# A Nanobody on the Strand-and-Loop Face of a DUF551 Domain

## The surface and the starting binder

The surface covered here belongs to a DUF551 domain-containing protein from Bacillota. It combines the exposed faces of several strands with two loops, and it offers aromatic rings, polar side chains and a generous supply of lysines. The binder is a nanobody, a single antibody domain that reaches its target mainly through three loops, CDR1, CDR2 and CDR3. Structures and binding outcomes alike were computed; nothing was measured in the laboratory.

Target sequence: MSGEMMQFPNNMKQFLDKYSFLDKERIYTNGSLLIPTFRAEQALEHYVPKWNSINNGLPCMELVYESSFNNNYESKNVLIQTKRDEIYSAYCVKTVYKDMKFKEKINWYTHGTGGRKMKVMSKIVAWMPLPELYTGE

Starting binder sequence: QVQLVESGGGLVQAGGSLRLSCAASGSTISNYNMGWYRQAPGKERELVAAIYVGIGEIYYADSVKGRFTISRDNAKNTVYLQMNSLKPEDTAVYYCAADNYRRRNEYWGQGTQVTVSS

Computed backbone of the complex, before any changes:
């Protein structure tokens, strides 16, 4: 059951401490910490990143360019998986064409040598957020 | 930096033709969206025709379909608007415009007057 989220070195302690701030009451039975199932599910979502199918949505995007012709939205860098099972970092660009009945075009870009923007030509099947930056611990 | 200079405007009788030119300098235009806008007195500026390079499509306003043709000559770094079967309603200042999302820049020409007499 959900009580099987067991000890990990230091990281599990930090995880449990963060969850105790979300719930002011901890429940112990026979020296074991009990966590409600919905909190265990929240913890798993934090620790076990999941692929997002491209069919279920795109990463969050922000407006970064506006002109008389179109608006462009960009996502942050995310991991993508292509149809050929290639995995690498890329970002999504949505272009909305103002005078084409707001027709939209989705493109994905990666950074090549020297930071050059390179269009991803392969079909994208999934994406997930990049991991947090390494902090040196 | 891109500079756009329009030419080819003037006075023409209804039913006549004009060819507008937009010469670009400072960068090649092959990767730019390019378009012609017009503004008649007392009206909002409107897009007449455009080449959208990102989707490989050409747009025409309904009022000019079948009469106007936009084209591009990359060797001359120039965009054209061929205007046939002109009507008095086509009277306006015509502006060439270009943008490139990757460079985050949009450029406009100074405009050229087209006057169609009845």
């Amino acid at each position: 059951m959900s009580g099987e989220m067991m000890q990990f070195p230091n990281n599990m302690k930090q995880f449990l401490d963060k969850y105790s701030f979300l719930d002011k009451e901890r429940i112990y039975t026979n020296g074991s910490l009990l966590i409600p199932t919905f909190r265990a599910e929240q913890a798993l979502e934090h620790y076990v990143p999941k692929w997002n199918s491209i069919n279920n949505g795109l990463p969050c995007m922000e407006l970064v360019y506006e002109s008389s012709f179109n608006n462009n939205y960009e996502s942050k860098n995310v991991l993508i998986q292509t149809k050929r099972d290639e995995i690498y970092s890329a970002y999504c660009v949505k272009t909305v064409y103002k005078d084409m009945k707001f027709k939209e075009k989705i493109n994905w870009y990666t950074h090549g040598t020297g930071g050059r923007k390179m269009k991803v030509m392969s079909k994208i099947v999934a994406w997930m957020p990049l991991p947090e930056l390494y902090t040196g611990e | 930096q891109v500079q756009l200079v329009e030419s080819g405007g003037g006075l023409v009788q209804a039913g006549g033709s004009l060819r507008l030119s937009c010469a670009a300098s400072g960068s090649t235009i092959s990767n730019y969206n390019m378009g012609w806008y017009r503004q008649a007195p007392g009206k909002e500026r409107e897009l007449v025709a455009a080449i959208y390079v990102g989707i490989g499509e050409i747009y025409y306003a309904d009022s000019v379909k079948g009469r106007f043709t936009i084209s591009r000559d990359n060797a001359k770094n120039t965009v054209y608007l061929q205007m046939n079967s002109l009507k008095p309603e086509d009277t306006a200042v015509y502006y060439c415009a270009a943008d490139n999302y990757r460079r985050r820049n949009e450029y406009w020409g100074q405009g050229t007057q087209v006057t169609v007499s009845s």

Residues are numbered sequentially along each chain, so antibody numbering schemes do not apply. On the target, strand residues Y65, N70, N72, E74, Y97, K105 and K117 flanked the loops S67 to F69 and K98 to K103. In the starting model, the binder's CDR3 lay along Y65, S67, S68 and E74, its CDR2 faced Y97, M100 and K103, and F69 sat between them, touched by all three loops.

Each candidate was built on the baseline, the best design so far, and replaced it only if predicted to bind better.

## The CDR3 arm beside Y65, S68 and E74

The first candidate carried Y101V and E106V. Model output for the pair was severely impaired binding to the target, so the baseline stood. Binder Y101 had packed on target Y65 and N72 and hydrogen-bonded to E74, while binder E106 had hydrogen-bonded to S68. The variant could not be placed with confidence, so its own contacts are unknown. A likely reason is that valine's side chain cannot hydrogen-bond, a loss at both positions.

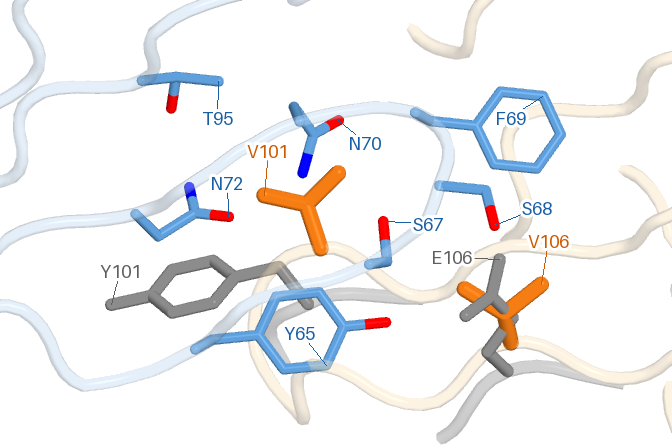
Y101V and E106V laid onto the earlier design's pose, near target Y65, S68 and N72, with the old side chains gray, the new ones orange and the target's residues blue. The close-ups each come from a single predicted structure, whose polar contacts are dashed; the text follows the consensus of the predictions, so the two can differ.

The next candidate combined G54A, Y101F, R102V and R104S. Its predicted grip on the target loosened drastically, and the baseline was kept. Binder R104 had formed a salt bridge with target E74, and Y101 had hydrogen-bonded to the same residue; G54 and R102 had made only slight contact. The new pose was too uncertain to read. Phenylalanine keeps the ring but lacks the hydroxyl, and serine carries no charge, so weaker engagement of E74 is a reasonable inference. The four effects cannot be separated.

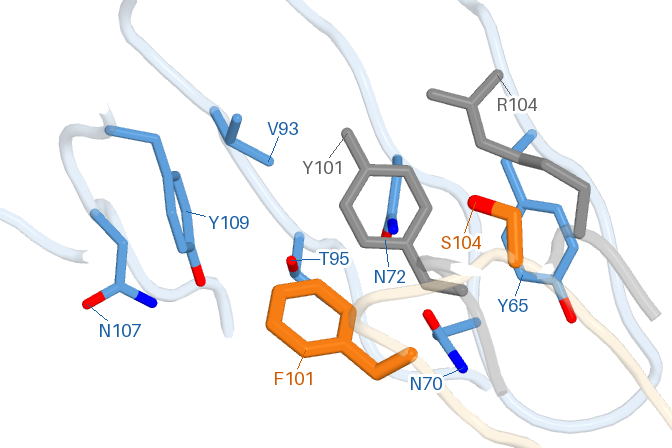
Y101F and R104S, with target Y65, N70 and N72 among the residues drawn.

I55V, Y101G, R104K and E106L came next, and the binding call was far weaker than the running best. The baseline did not change. Binder I55 had packed on target Y97 and K105; the other three positions had supplied the CDR3 contacts already described. No trustworthy pose was available for the replacements. R104K preserved the positive charge, so charge loss there cannot be the explanation. Glycine's lack of a side chain at 101 and leucine's lack of polarity at 106 are likelier contributors, though neither was isolated.

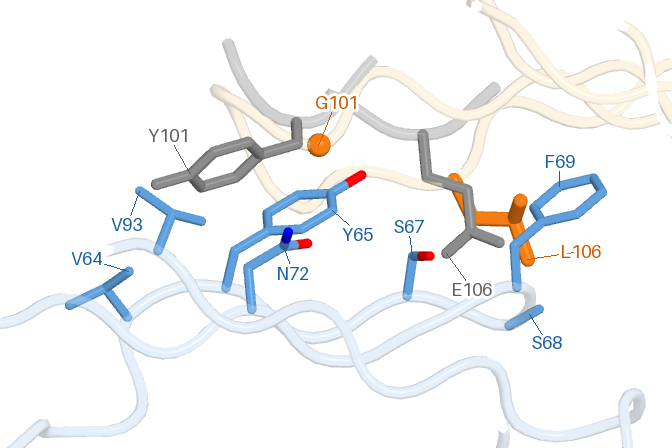
Y101G and E106L laid onto the earlier design's pose, near target Y65, S68 and N72.

## The CDR2 edge and the centre around F69

E57H was a single substitution in CDR2. If tested, it should come out about level with the running best, so the baseline was retained. Binder E57 had packed on target M100 and K103 and formed a salt bridge with K103. Histidine kept only the M100 packing. The salt bridge therefore seems to have contributed little to predicted binding.

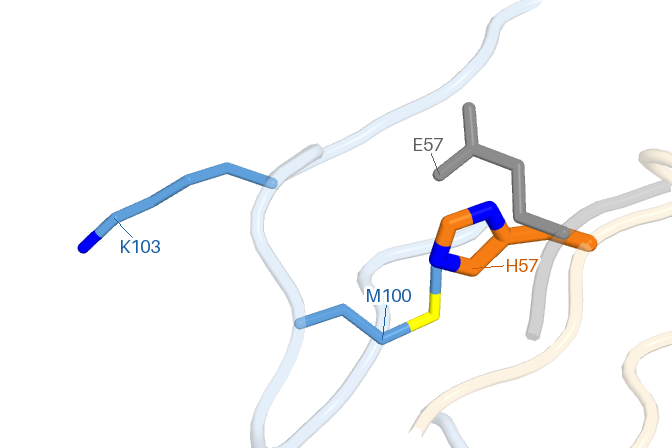
E57H beside target M100 and K103.

D99N and Y101A were paired in CDR3, and it was this pair whose predicted binding worsened sharply. Neither was carried forward. Binder D99 had hydrogen-bonded to target Y65 and S67 and packed on F69, with Y101 further along the same strand region. The model gave no dependable view of the new contacts. Asparagine remains polar and close to aspartate in size, whereas alanine removes nearly all of the tyrosine side chain. Suspicion falls more on Y101A, but the pair does not prove it.

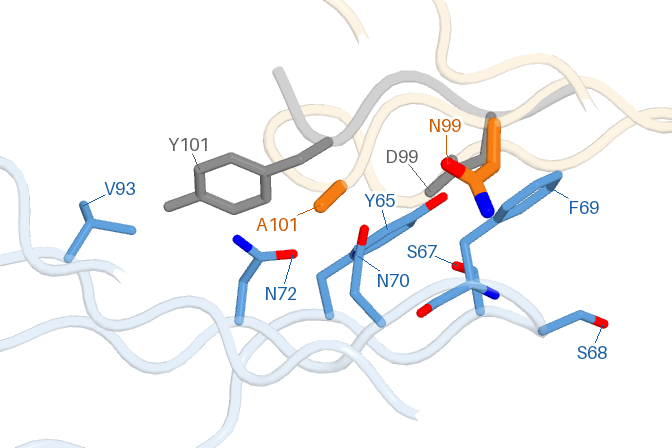
D99N and Y101A laid onto the earlier design's pose, near target Y65, S67 and N72.

G35P, a lone substitution in CDR1, appeared strongly detrimental to binding in the model, and the baseline remained. Binder G35 had only grazed target F69, so lost contacts do not explain the size of the drop. Its new arrangement could not be resolved. Proline restricts the backbone, and a disturbed loop is a plausible cause.

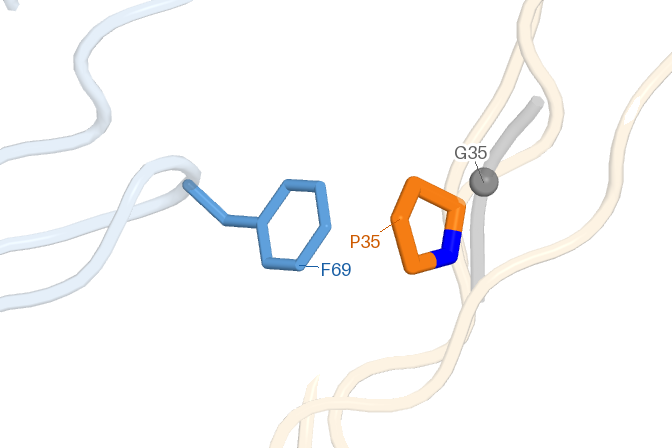
G35P near target F69.

N33Y in CDR1 was joined by A98R in CDR3. Model output was again severely impaired binding, and the baseline held its place. Binder N33 had packed on target F69 and hydrogen-bonded to N70, while A98 had lightly touched F69. Where the new side chains would settle was unclear. Both are much larger than the ones they replaced, so crowding near F69 is a fair inference, with the blame undivided.

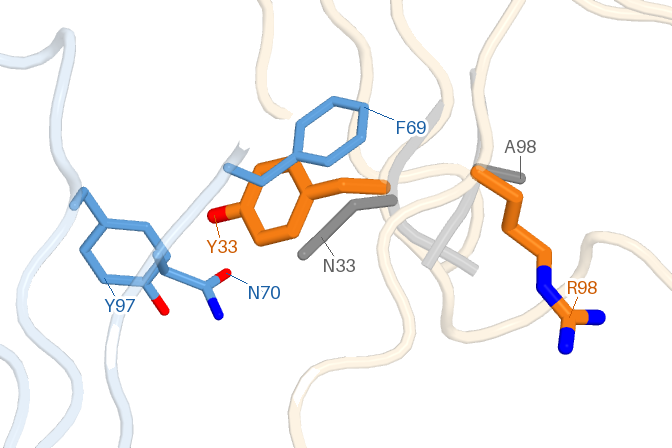
N33Y and A98R laid onto the earlier design's pose, near target F69, N70 and Y97.

The following candidate held I55L, A97E, Y101H and E106Y. Its grip was predicted to loosen greatly, leaving the baseline as it was. Binder A97 had packed on target F69; the other positions had contacted Y97 and K105, E74, and S68 respectively. None of the replacement contacts could be assigned reliably. A97E brings charge and bulk to a spot where a small side chain had met an aromatic ring, which may have hurt, but three other changes came with it.

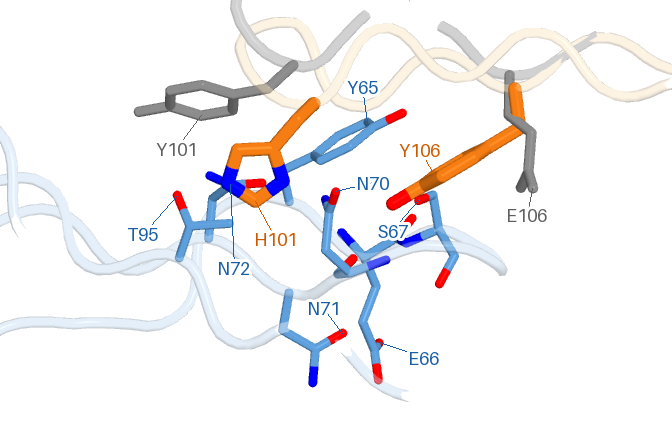
Y101H and E106Y laid onto the earlier design's pose, near target Y65, S67 and N72.

Y52F and A97R were then tried together. The binding call was much weaker than the running best, and the baseline was unchanged. Binder Y52 had packed on target F69, Y97 and M100. The modelled pose was too doubtful to show what followed. Y52F removes only a hydroxyl, while A97R places a long, charged side chain beside F69. The second looks the more disruptive, though this is inference.

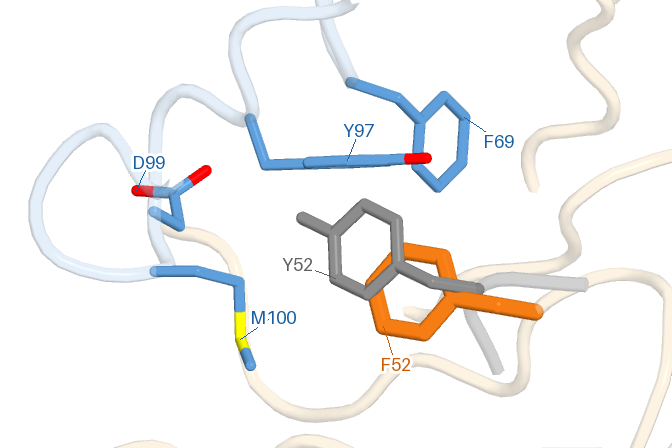
Y52F laid onto the earlier design's pose, near target F69, Y97 and M100.

## The CDR3 tip near K117

N33I, I55Q, R102S and R104Y made up the next candidate. If tested, it should come out behind the running best, by a clear but less extreme margin, so the baseline was kept. The group gave up N33's hydrogen bond to target N70 and R104's charge opposite E74, and it put a polar side chain where I55 had packed on Y97. What replaced those contacts could not be determined. Losing the charge opposite E74 may have contributed, but no single change can be blamed.

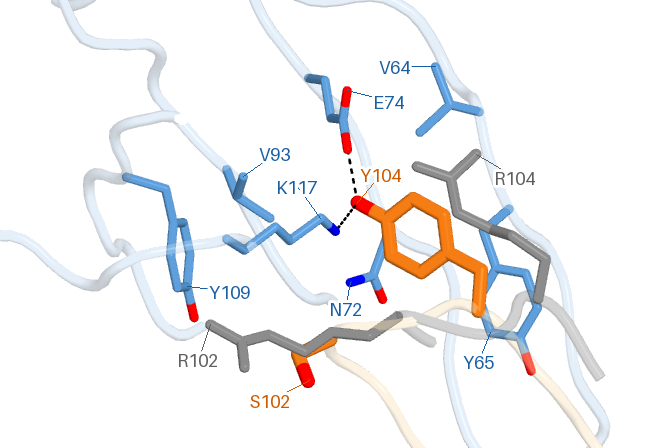
R104Y and R102S, with target Y65, E74 and K117 among the residues drawn.

R102D was tested alone, and it was this substitution whose predicted binding improved. It became the new baseline. Binder R102 had only brushed target K117. D102 packed on K117 and formed a salt bridge with it. Replacing a positive charge with a negative one beside a lysine is the natural explanation.

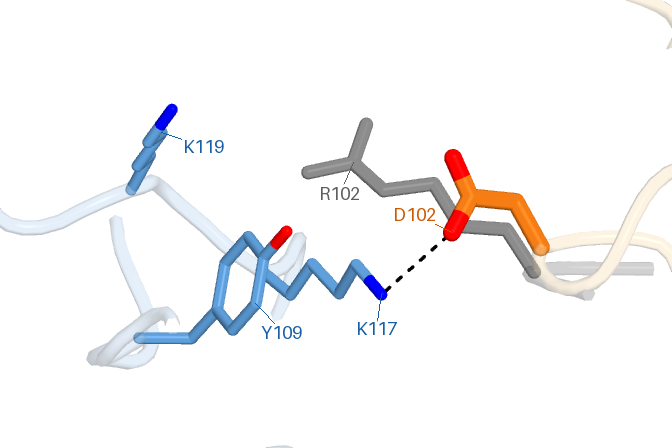
R102D near target K117, with Y109 and K119 also drawn.

## CDR2 against Y97, M100 and K105

On the new baseline came Y52V, I55R, E57Y and D99I. The set appeared severely detrimental to binding, so D102 was carried on without them. Binder Y52 now also hydrogen-bonded to the backbone of target K98, and D99 still hydrogen-bonded to Y65 and S67. The variant's contacts could not be read with confidence. Isoleucine cannot replace D99's side-chain hydrogen bonds, and I55R sets a positive charge near target K105. Either could have mattered.

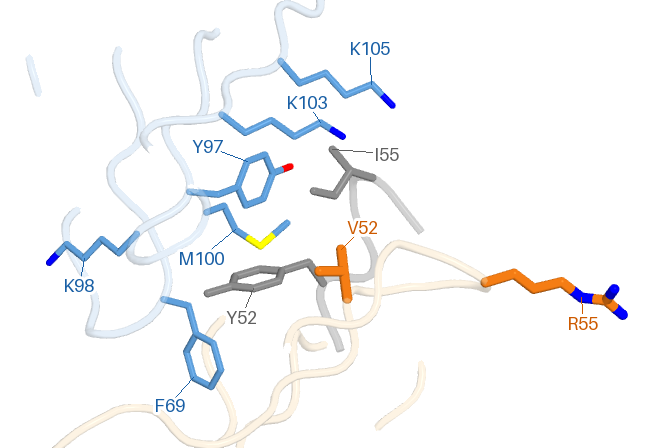
Y52V and I55R laid onto the earlier design's pose, near target Y97, K98 and K105.

G54L was combined with D99L. Model output was severely impaired binding, and the baseline stayed put. In that baseline, the backbone of binder G54 hydrogen-bonded to target K105, and D99 held Y65 and S67. No firm structure emerged for the pair. Leucine at 99 gives up polarity and charge, a probable cost, but this candidate alone could not separate the two changes.

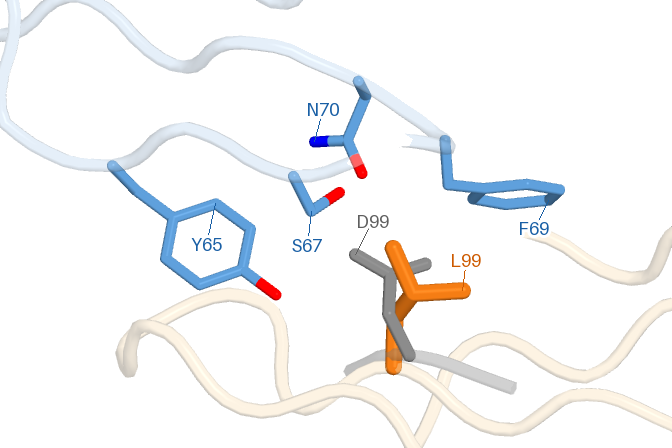
D99L near target Y65, S67 and F69.

G54L alone supplied the comparison. The variant's predicted grip neither tightened nor loosened appreciably, and the baseline was kept. L54 lost the backbone hydrogen bond to target K105 and made only light contact with T95, Y97, K105 and N107, while binder I55 gained packing on M100. The gain may have offset the loss. Since G54L was nearly neutral by itself, the damage in the previous pair points to D99L.

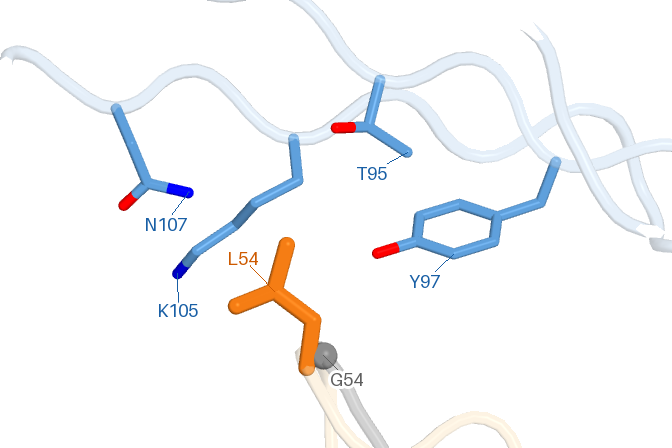
G54L near target T95, Y97, K105 and N107.

Y52V returned, this time with N105K. The binding call was improved relative to the running best, and both changes entered the baseline. V52 gave up packing on target F69 and the hydrogen bond to K98, but kept Y97 and M100 and added F102. K105 on the binder preserved the backbone hydrogen bond to target Y65. Nearby, binder L47 gained M100 and E57 gained F102. The smaller valine may have allowed a closer fit around F102, though the pair leaves the credit shared.

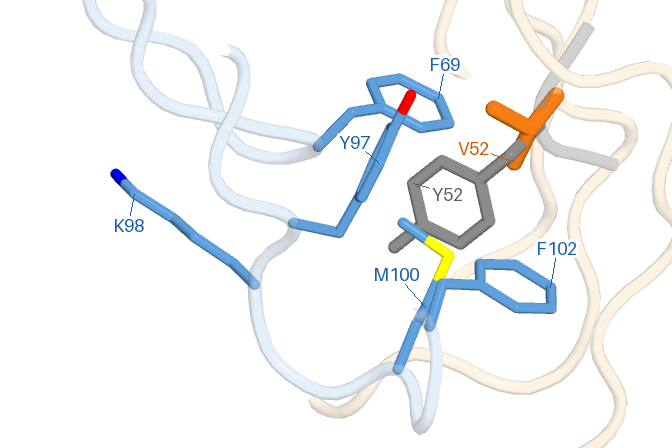
Y52V near target F69, Y97, M100 and F102.

## All three loops together

N33D, I58L, D99N and Y101N were introduced together. If tested, the candidate should come out ahead of the running best, and all four joined the baseline. N99 retained the hydrogen bonds to target Y65 and S67. N101 lost the one to E74 but made one to N70, while D33 lost its own to N70 and kept packing on F69. L58, like I58, made only slight contact with F102. Some packing elsewhere disappeared, so the contacts do not fully explain the gain. Retained polarity at 99 and 101 is a cautious partial reason.

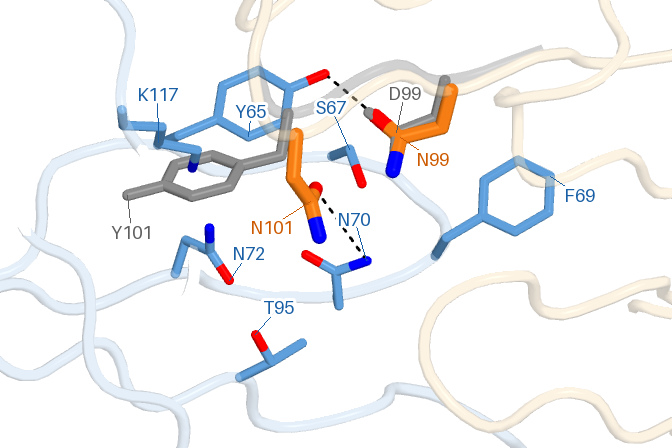
Y101N and D99N, with target Y65, S67, N70 and N72 among the residues drawn.

V52I, G54L, N99H and K105S were added to that design. It was this set whose predicted binding worsened, clearly but not drastically, so the baseline stood. I52 regained packing on target F69, and H99 added a hydrogen bond to N70. Against that, S105 lost the backbone hydrogen bond to Y65, and Y37 lost its hydrogen bond to the backbone of S68. Those losses may have outweighed the gains, but no single change can be held responsible.

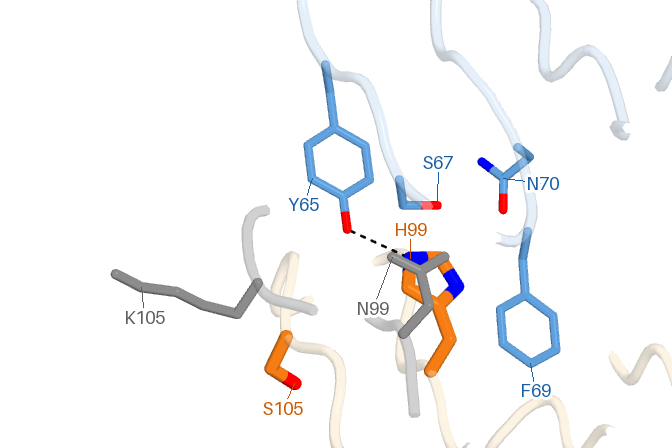
N99H and K105S near target Y65, S67, F69 and N70.

The best design was therefore the one carrying N33D, Y52V, I58L, D99N, Y101N, R102D and N105K, predicted to bind far better than the starting binder.

Final binder sequence: QVQLVESGGGLVQAGGSLRLSCAASGSTISNYDMGWYRQAPGKERELVAAIVVGIGELYYADSVKGRFTISRDNAKNTVYLQMNSLKPEDTAVYYCAANNNDRRKEYWGQGTQVTVSS

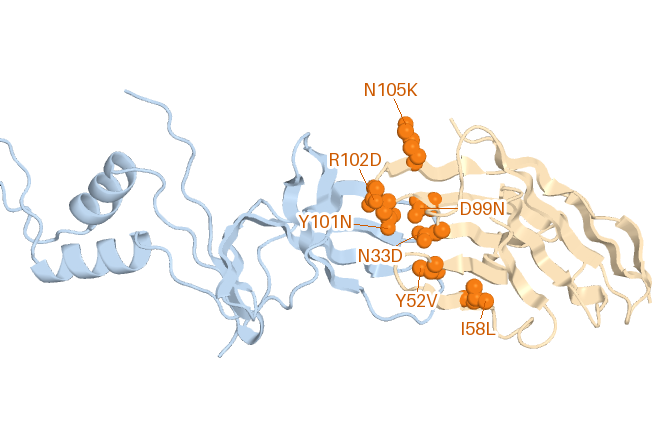
The whole final complex, with the target pale blue, the binder pale orange and the side chains that differ from the start shown as orange spheres.

## What this target wants from a binder

The predictions favor a polar CDR3. Position 99 should hydrogen-bond to target Y65 and S67: aspartate and asparagine both served, while leucine was the likely cause of a large loss. Position 101 did well with tyrosine or asparagine; valine, phenylalanine, glycine, alanine and histidine appeared only in losing groups. Glutamate at 106 is the safest choice for S68, and arginine at 104 for E74, although their replacements were never tested alone.

The clearest single lesson is charge matching at 102, where aspartate meets target K117. At 105, lysine is compatible with the backbone hydrogen bond to Y65.

CDR2 needs a modest hydrophobic surface. Valine at 52 fits Y97, M100 and F102 in the favored design, and isoleucine at 55 is best left alone, though its replacements were always tested in company. Positions 54 and 57 seem more forgiving, since G54L and E57H were nearly neutral alone.

Around F69, the predictions favor small side chains at 97 and 98, and asparagine or aspartate at 33. Proline at 35 is to be avoided, as are bulky or charged groups at 97, with the caution that the latter were judged only in combination.